Nanobody variants against Clostridium acetobutylicum ClpS

The surface that this nanobody covered on ClpS, the ATP-dependent Clp protease adapter protein of Clostridium acetobutylicum, was mostly helical, with adjoining loops and a little strand. It mixed hydrophobic side chains with several acidic ones. All structures and binding outcomes here came from computation, and none was measured in an experiment.

Target sequence: MSLKTSFDENIKQKHKIEKPKMYKVILHNDDYTTMEFVIEILINVFNKVPANAVKITFDVHKNGIGIAGVYPYDIAATKINEVKKLAYKNGYPLKLTMGEV

Starting nanobody, the first baseline: QVQLQESGGGLVQPGGSLRLSCAASGFTLSDNSMYWVRQAPEKGLEWVSTIFSKYGVAYYKDSVKGRFTVSRDNAKNTLYLQMNSLKPEDAAQYYCAKELNPRWAAFQDNLELLYRGQGTQVTVSS

A model of the two together, with the target as the first chain:
């Protein structure tokens, strides 16, 4: 068997592994966090344009939850931790979770 | 003290336009999320639109989207509602409003808790 055939199969395996599992970051409604704070974190941490940030914020209010973005695990976890620190600093009980897409 | 004074209402034919004004005093309008709400005779308060303070982004009730536009003039501390393509269903007393203690869920659950002015009447008839 040629080494070229085995090498080509290994290259194809590496290309298929390049796409990690994706996670949605979920915002949860509460009675204390302000809409302005939620809009700010959606723009500054999740890179939403202002109109979309406002829409997501209303979705969280209306449905109890809203999706802040979809990322690989490490990025989703990092963004959740970043928001938790900002919420704590401002005294808000904002809850974020993640779920596999 | 917080005060809101609406003006610019009146009688208009269907398809017509009106621009409502809301003069605010006792607070900086651009530091607050502001609301337009309306009330038809013998009906409850209905949310029309919200403009958010930091980015000036507005969100609208579906039935007015594309016809109504909220804006503000921060130098005059004044909020506006431009109403185009008016329908008989839009006839109501219109109020600008703010939350005195803003919290995420409060305004959607009970519009009656919003602080609002005396309102201005919009009548749509042929």
């Amino acid at each position: 068997m040629s080494l070229k055939t085995s090498f080509d199969e290994n290259i194809k395996q590496k290309h298929k592994i390049e796409k990690p599992k994706m996670y949605k970051v979920i915002l949860h409604n509460d009675d204390y966090t302000t809409m302005e704070f939620v809009i700010e974190i959606l723009i500054n941490v999740f890179n939403k344009v202002p109109a979309n940030a406002v829409k997501i914020t209303f979705d969280v209010h209306k449905n109890g939850i809203g999706i802040a973005g979809v990322y690989p695990y490490d990025i989703a976890a990092t963004k959740i931790n970043e928001v938790k620190k900002l919420a704590y600093k401002n005294g808000y009980p904002l809850k974020l979770t993640m779920g596999e897409v | 003290q917080v005060q809101l004074q609406e003006s610019g209402g009146g009688l208009v034919q269907p398809g017509g336009s009106l621009r409502l004004s809301c003069a605010a005093s006792g607070f900086t309008l651009s530091d607050n999320s502001m609301y337009w709400v309306r009330q038809a005779p013998e009906k409850g308060l209905e949310w029309v639109s919200t403009i958010f303070s930091k980015y000036g982004v507005a969100y609208y009730k579906d039935s007015v989207k594309g016809r109504f536009t909220v804006s503000r003039d921060n130098a005059k501390n004044t909020l506006y509602l431009q109403m185009n393509s008016l329908k008989p269903e839009d006839a109501a007393q219109y109020y600008c409003a703010k939350e005195l203690n803003p919290r995420w869920a409060a305004f959607q659950d009970n519009l009656e808790l919003l602080y609002r002015g005396q309102g201005t009447q919009v009548t749509v008839s042929s």

Residues were numbered sequentially along each chain, with no antibody numbering scheme. Each trial was built on the baseline, the best design up to that point, and compared with it.

1. Threonine in place of Ser33, serine in place of Arg103 and proline in place of Ala106 left predicted binding about the same. Binder position 33 kept its hydrogen bond to target Glu36. In CDR3, Pro106 gained contact with target Met35, but the binder's Phe52 and Tyr59 lost some packing, possibly offsetting that gain. The baseline stayed.

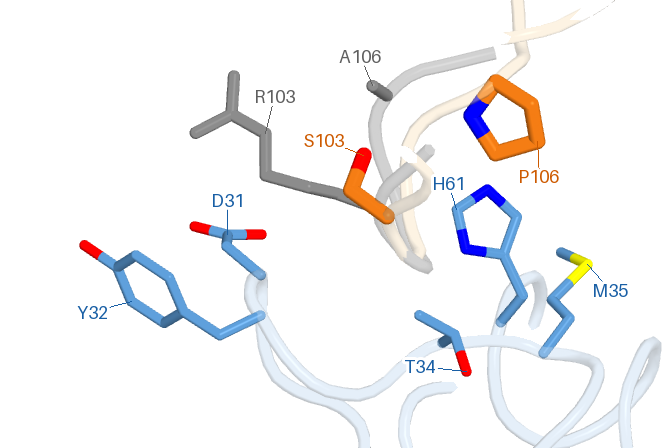
Serine in place of Arg103 and proline in place of Ala106, with old side chains gray, new ones orange and target residues, including Met35 and His61, blue. In every panel, a dashed line is a polar contact in that particular model; the text follows the consensus of the predictions, so the two can differ.

2. With lysine in place of Ser33, arginine in place of Val57 and glutamine in place of Trp104, the nanobody was predicted to bind more weakly. Ser33 had bonded to target Glu36, Val57 had rested on target Pro50 and Val54, and Trp104 had nestled among target Met35, Val38, Val60 and Leu94. Polar replacements probably suited the hydrophobic sites poorly, though no reliable pose emerged.

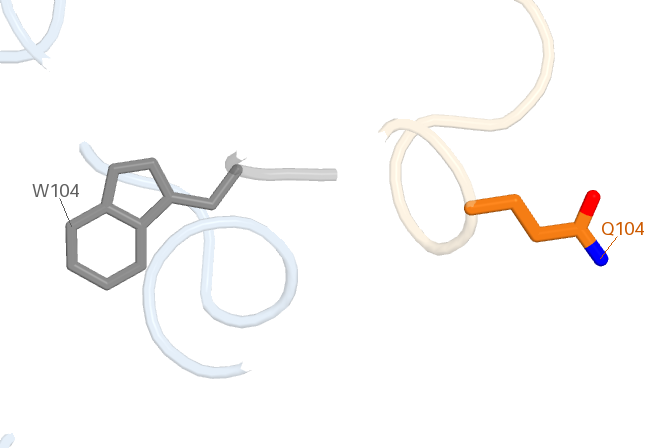
Glutamine in place of Trp104, with the old binder overlaid on the new pose.

3. Methionine in place of Val57, tryptophan in place of Arg103 and isoleucine in place of Trp104 weakened predicted binding. The variant could not be placed with confidence. Arg103 had only grazed the target, and a tryptophan there apparently could not make up for the other changes.

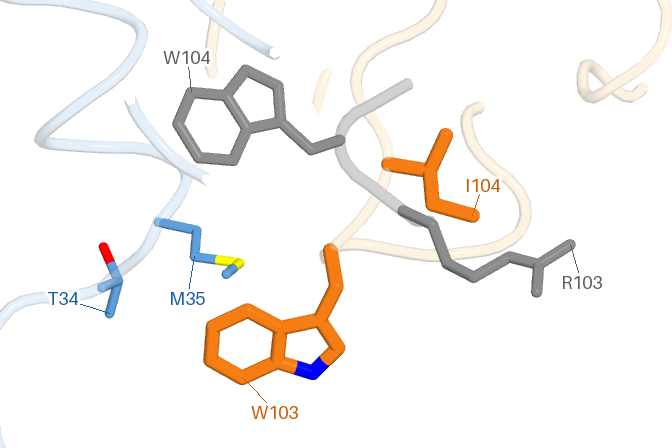
Isoleucine in place of Trp104 and tryptophan in place of Arg103, with target Thr34 and Met35.

4. Alanine in place of Ser53, glycine in place of Trp104 and isoleucine in place of Gln108 made little difference to predicted binding. Ser53's hydrogen bonds to target Glu36 vanished, as did the tryptophan's packing. Ile108 added contact with target Phe58, and binder Ala105 with target Met35, but these hardly explained why such losses were tolerated. Nothing was carried forward.

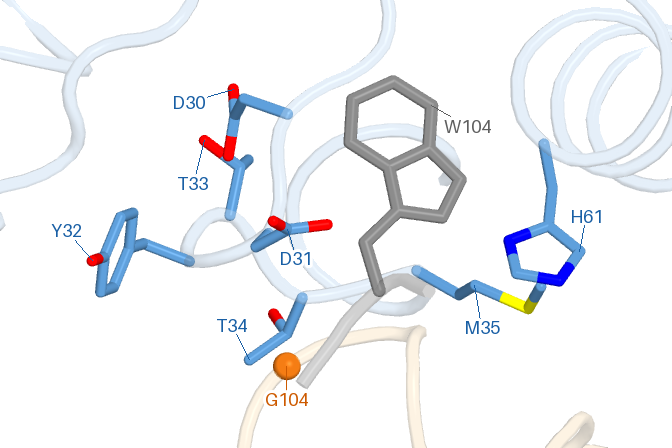
Glycine in place of Trp104, with target Asp30 through Met35 and His61.

5. A variant with tyrosine in place of Thr50, histidine in place of Ser53 and isoleucine in place of Trp104 was predicted to bind more weakly. Its pose was uncertain. Larger CDR2 side chains may have crowded target Phe58 and Glu36, while isoleucine could not offer the tryptophan's broad, flat ring.

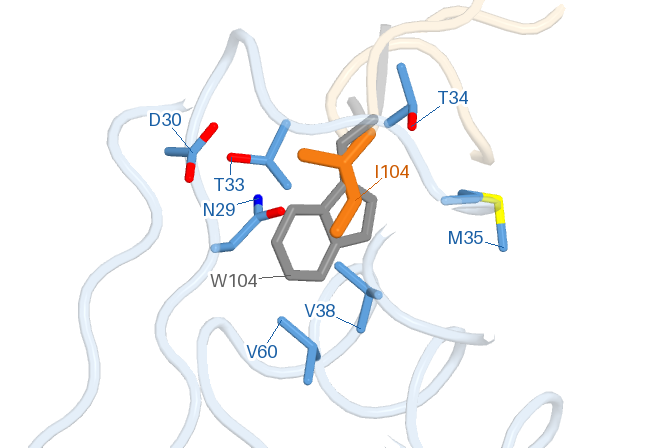
Isoleucine in place of Trp104, with target residues including Met35, Val38 and Val60.

6. Arginine in place of Ser53, tyrosine in place of Val57 and leucine in place of Ala105 gave weaker predicted binding. The old residues had bonded to target Glu36, packed against target Pro50 and Val54, and brushed the loop around target Asp30, respectively. Added bulk was a plausible cause, but there was no dependable structure to check.

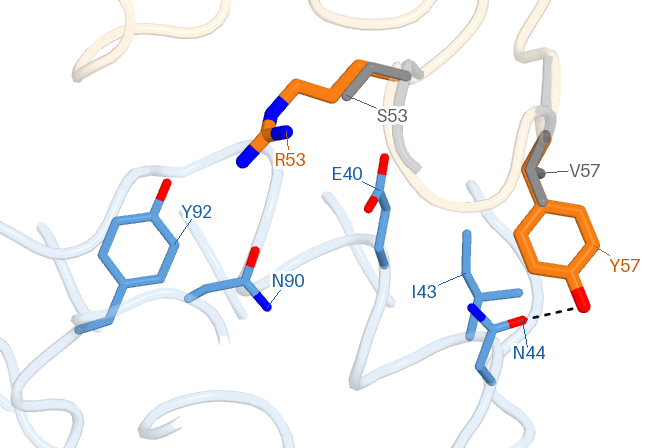
Tyrosine in place of Val57 and arginine in place of Ser53, with target Glu40, Ile43 and Asn44.

7. With aspartate in place of Tyr55, histidine in place of Arg103 and threonine in place of Trp104, predicted binding fell. Tyr55 had covered target Ile39, Ile43 and Pro50, a hydrophobic patch near acidic Glu40 that would be unlikely to welcome aspartate. The tryptophan's ring was gone too, and the new contacts could not be established.

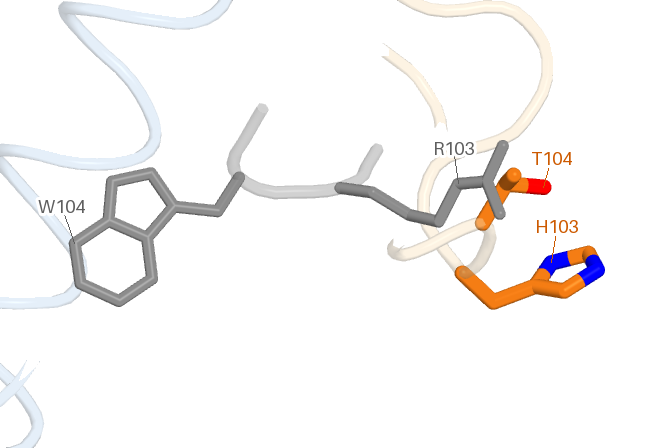
Threonine in place of Trp104 and histidine in place of Arg103, with the old binder overlaid.

8. Given threonine in place of Ser33, arginine in place of Lys54 and glutamate in place of Gln108, the nanobody was predicted to bind more tightly and became the baseline. The threonine preserved the hydrogen bond to target Glu36, and the arginine the salt bridge to target Glu40. Position 108 gave up its packing against target His61, so the contacts did not explain the gain.

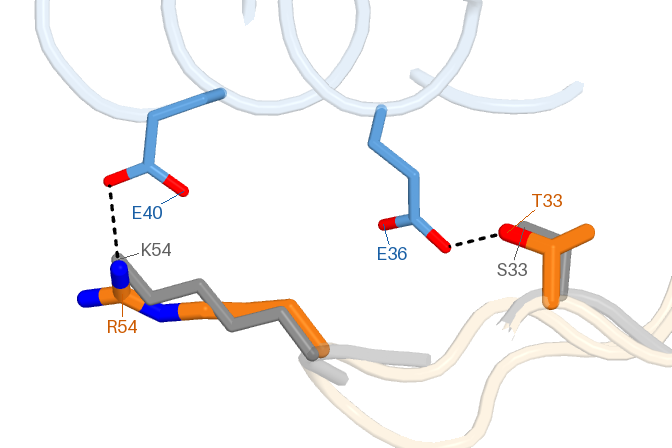
Arginine in place of Lys54 and threonine in place of Ser33, with target Glu36 and Glu40.

9. Lysine in place of Arg54, tyrosine in place of Arg103 and phenylalanine in place of Ala105 lowered predicted affinity. The salt bridge survived, Tyr103 met target Tyr92, and Phe105 lay against target Thr34, Met35 and Glu36. However, binder Trp47 left target Phe58, and binder Tyr55 lost a hydrogen bond to target Glu40. The new rings may have made their contacts at the expense of existing ones.

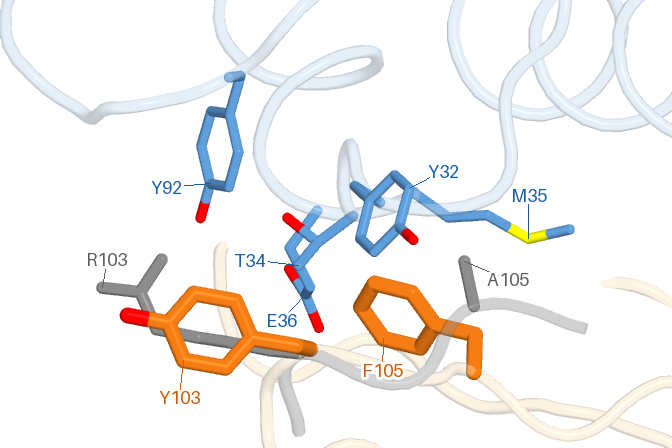
Phenylalanine in place of Ala105 and tyrosine in place of Arg103, with target Met35, Glu36 and Tyr92.

10. The variant with phenylalanine in place of Leu29, lysine in place of Arg54 and proline in place of Leu111 was predicted to bind far more tightly, and it became the baseline. Lys54 still paired with target Glu40, while binder positions 29 and 111 had no consistent target contact before or after. The pose shifted, and Trp104 gained packing against target His28 and Asn29 and a backbone hydrogen bond with target Thr33. An indirect effect on loop shape seemed plausible, though no single change could be credited.

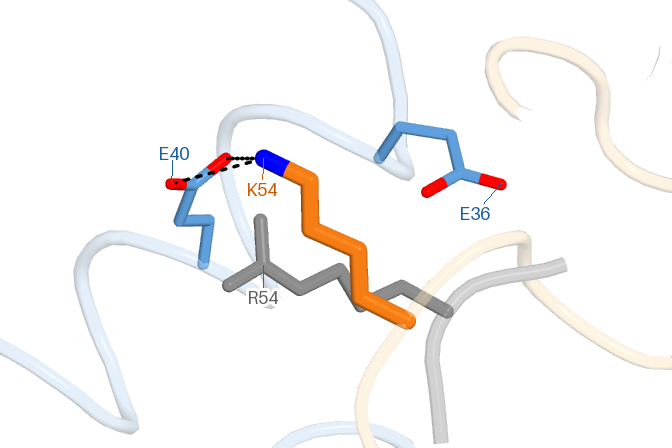
Lysine in place of Arg54, with target Glu36 and Glu40.

11. Alanine in place of Ser53, serine in place of Arg103 and methionine in place of Ala105 led to weaker predicted binding. Positions 103 and 105 skimmed the same target residues as before. Ala53 retained the backbone hydrogen bond to target Glu36 but lacked the hydroxyl for the side-chain bond, which may have contributed.

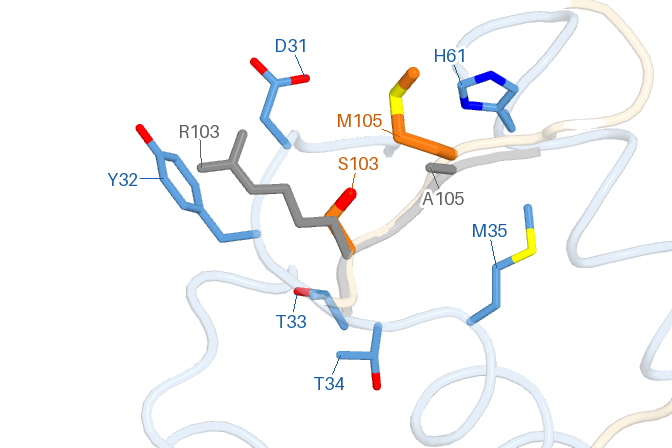
Serine in place of Arg103 and methionine in place of Ala105, with target Asp31 through Met35 and His61.

12. With tyrosine in place of Arg103, glycine in place of Trp104 and phenylalanine in place of Ala105, the nanobody was predicted to bind far more weakly. In the baseline, Trp104 had filled its hydrophobic site and hydrogen-bonded with target Thr33, Thr57 and His61. Rings on either side apparently could not stand in for it, and no trustworthy pose was found.

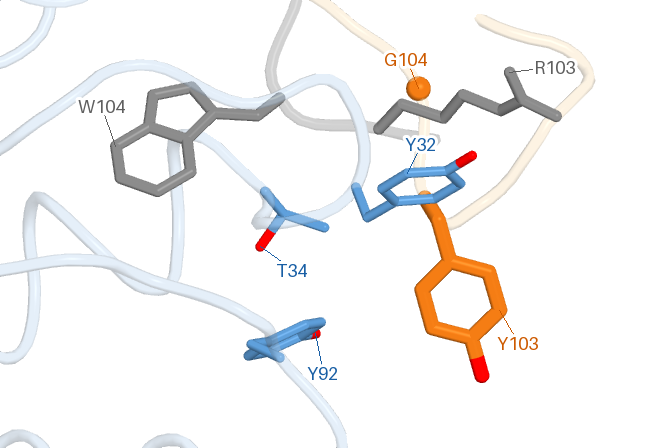
Glycine in place of Trp104 and tyrosine in place of Arg103, with target Tyr32, Thr34 and Tyr92.

13. Alanine in place of Ser53, glycine in place of Trp104 and proline in place of Ala106 caused a large drop in predicted binding. Pro106 extended the alanine's contact with target Phe58 to Met35 and His61, and Gly104 made a backbone hydrogen bond with target Asp31. These seemed poor compensation for losing both the tryptophan's packing and the serine's side-chain bond to target Glu36.

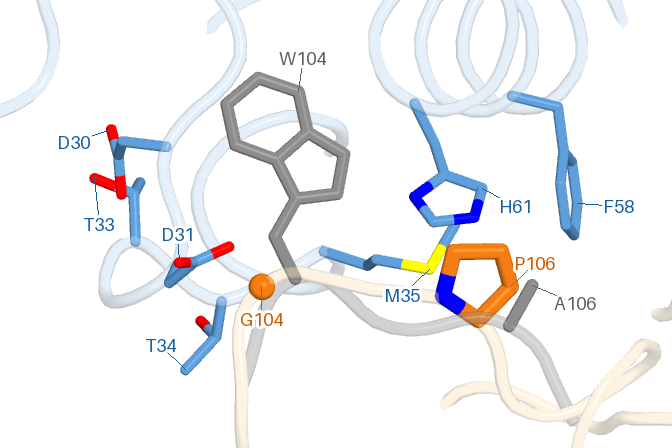
Glycine in place of Trp104 and proline in place of Ala106, with target Asp31, Met35, Phe58 and His61.

14. Serine in place of Arg103, proline in place of Ala106 and proline in place of Phe107 tightened predicted binding, and all three entered the baseline. Where the arginine had made only glancing contact, Ser103 formed a backbone hydrogen bond with target Met35. Pro106 packed against target Met35, Phe58 and His61, while position 107 still made no lasting contact. The prolines may have stiffened CDR3. The first two changes had brought no net gain in trial 1, so context probably mattered.

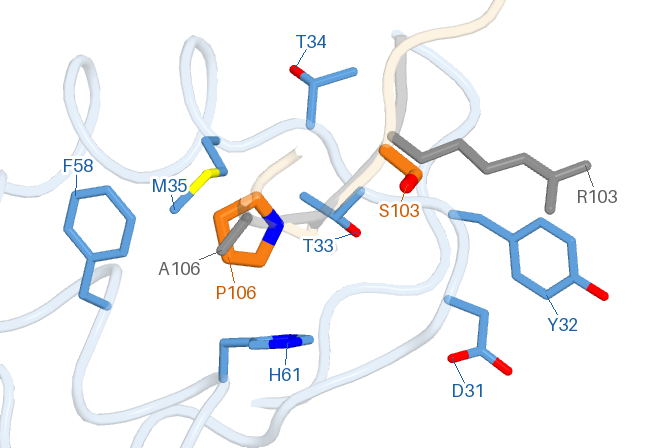
Serine in place of Arg103 and proline in place of Ala106, with target Met35, Phe58 and His61.

15. With arginine in place of Asn101, lysine in place of Pro102 and glycine in place of Trp104, predicted binding was roughly unchanged, and the baseline stood. The tryptophan's contacts disappeared, Arg101 had no stable partner on the target, and Lys102 hydrogen-bonded to target Asn90. The nanobody sat in a different pose, so this said little about doing without Trp104 in the baseline's arrangement.

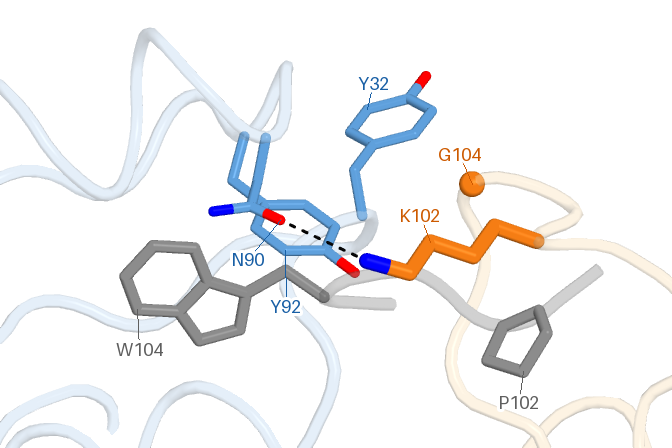
Glycine in place of Trp104 and lysine in place of Pro102, with target Tyr32, Asn90 and Tyr92.

16. A variant carrying arginine in place of Pro102, glycine in place of Trp104 and asparagine in place of Pro106 was predicted to bind more weakly. Arg102 hydrogen-bonded to target Tyr92, and Asn106 to the backbone of target Met35. These polar contacts apparently did not repay the lost tryptophan and proline packing, and in the shifted pose Ser53 no longer bonded to target Glu36.

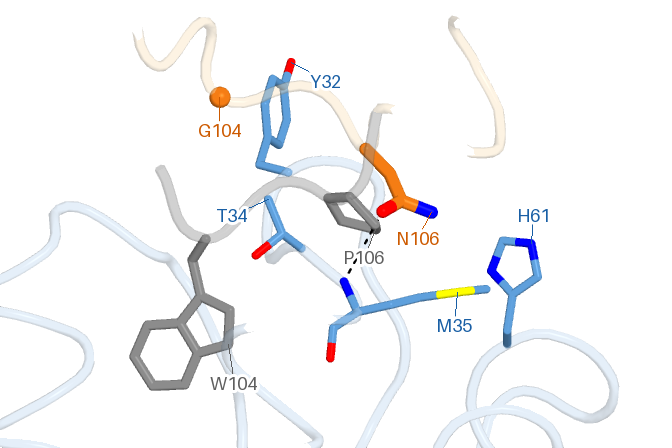
Glycine in place of Trp104 and asparagine in place of Pro106, with target Tyr32, Thr34, Met35 and His61.

17. Serine in place of the binder's Asp31, isoleucine in place of Ser53 and arginine in place of Pro102 made predicted binding far weaker. Position 31 remained without steady contact, and Arg102 only brushed target Asn90 and Tyr92. Ile53 lost the hydrogen bonds to target Glu36. The pose shifted, drawing Trp104 off target His28 and Asn29 and bringing binder Glu99 near target Glu36, where the like charges probably repelled.

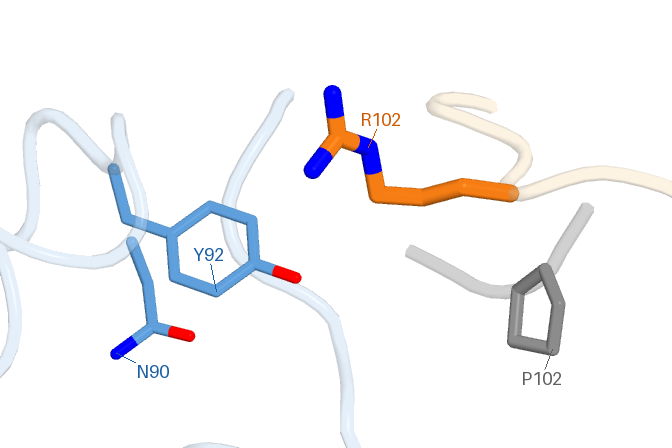
Arginine in place of Pro102, with target Asn90 and Tyr92.

The best design overall came from trial 14. It differed from the start by carrying Phe29, Thr33, Ser103, Pro106, Pro107, Glu108 and Pro111. It was predicted to bind far more tightly than the start, with moderate confidence in its modelled interface.

Final sequence: QVQLQESGGGLVQPGGSLRLSCAASGFTFSDNTMYWVRQAPEKGLEWVSTIFSKYGVAYYKDSVKGRFTVSRDNAKNTLYLQMNSLKPEDAAQYYCAKELNPSWAPPEDNPELLYRGQGTQVTVSS

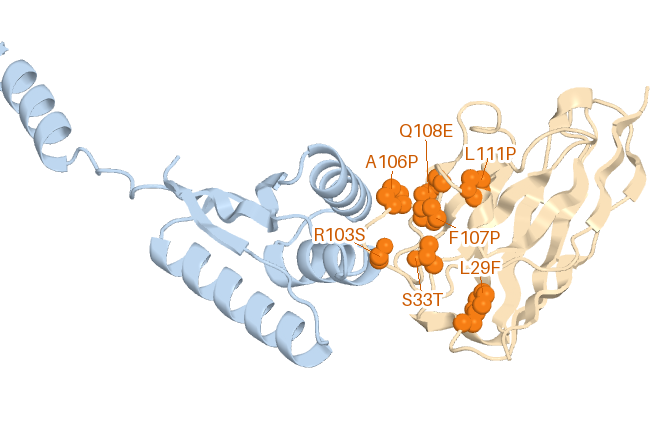
The whole final complex, with the target pale blue, the binder pale orange and side chains that differ from the start as orange spheres.

The predictions favored a large aromatic side chain at binder position 104, where tryptophan sat among target Met35, Val38, Val60 and Leu94. Around it they favored a compact CDR3, with Ser103 bonding through its backbone and Pro106 covering target Met35, Phe58 and His61. The target's acidic side chains were best matched by small hydroxyl residues at binder positions 33 and 53, facing Glu36, and a positive charge at 54, facing Glu40. The binder's Phe52, Tyr55, Val57 and Tyr59 supplied hydrophobic cover for target Ile39, Ile43, Pro50, Val54 and Phe58.

The predictions generally disfavored replacing Trp104, although two glycine variants held level. Bulky residues at binder positions 53, 57 or 105, and aspartate at 55, appeared only in variants predicted to bind more weakly. Since every trial combined changes, these preferences remained inferences about the individual positions.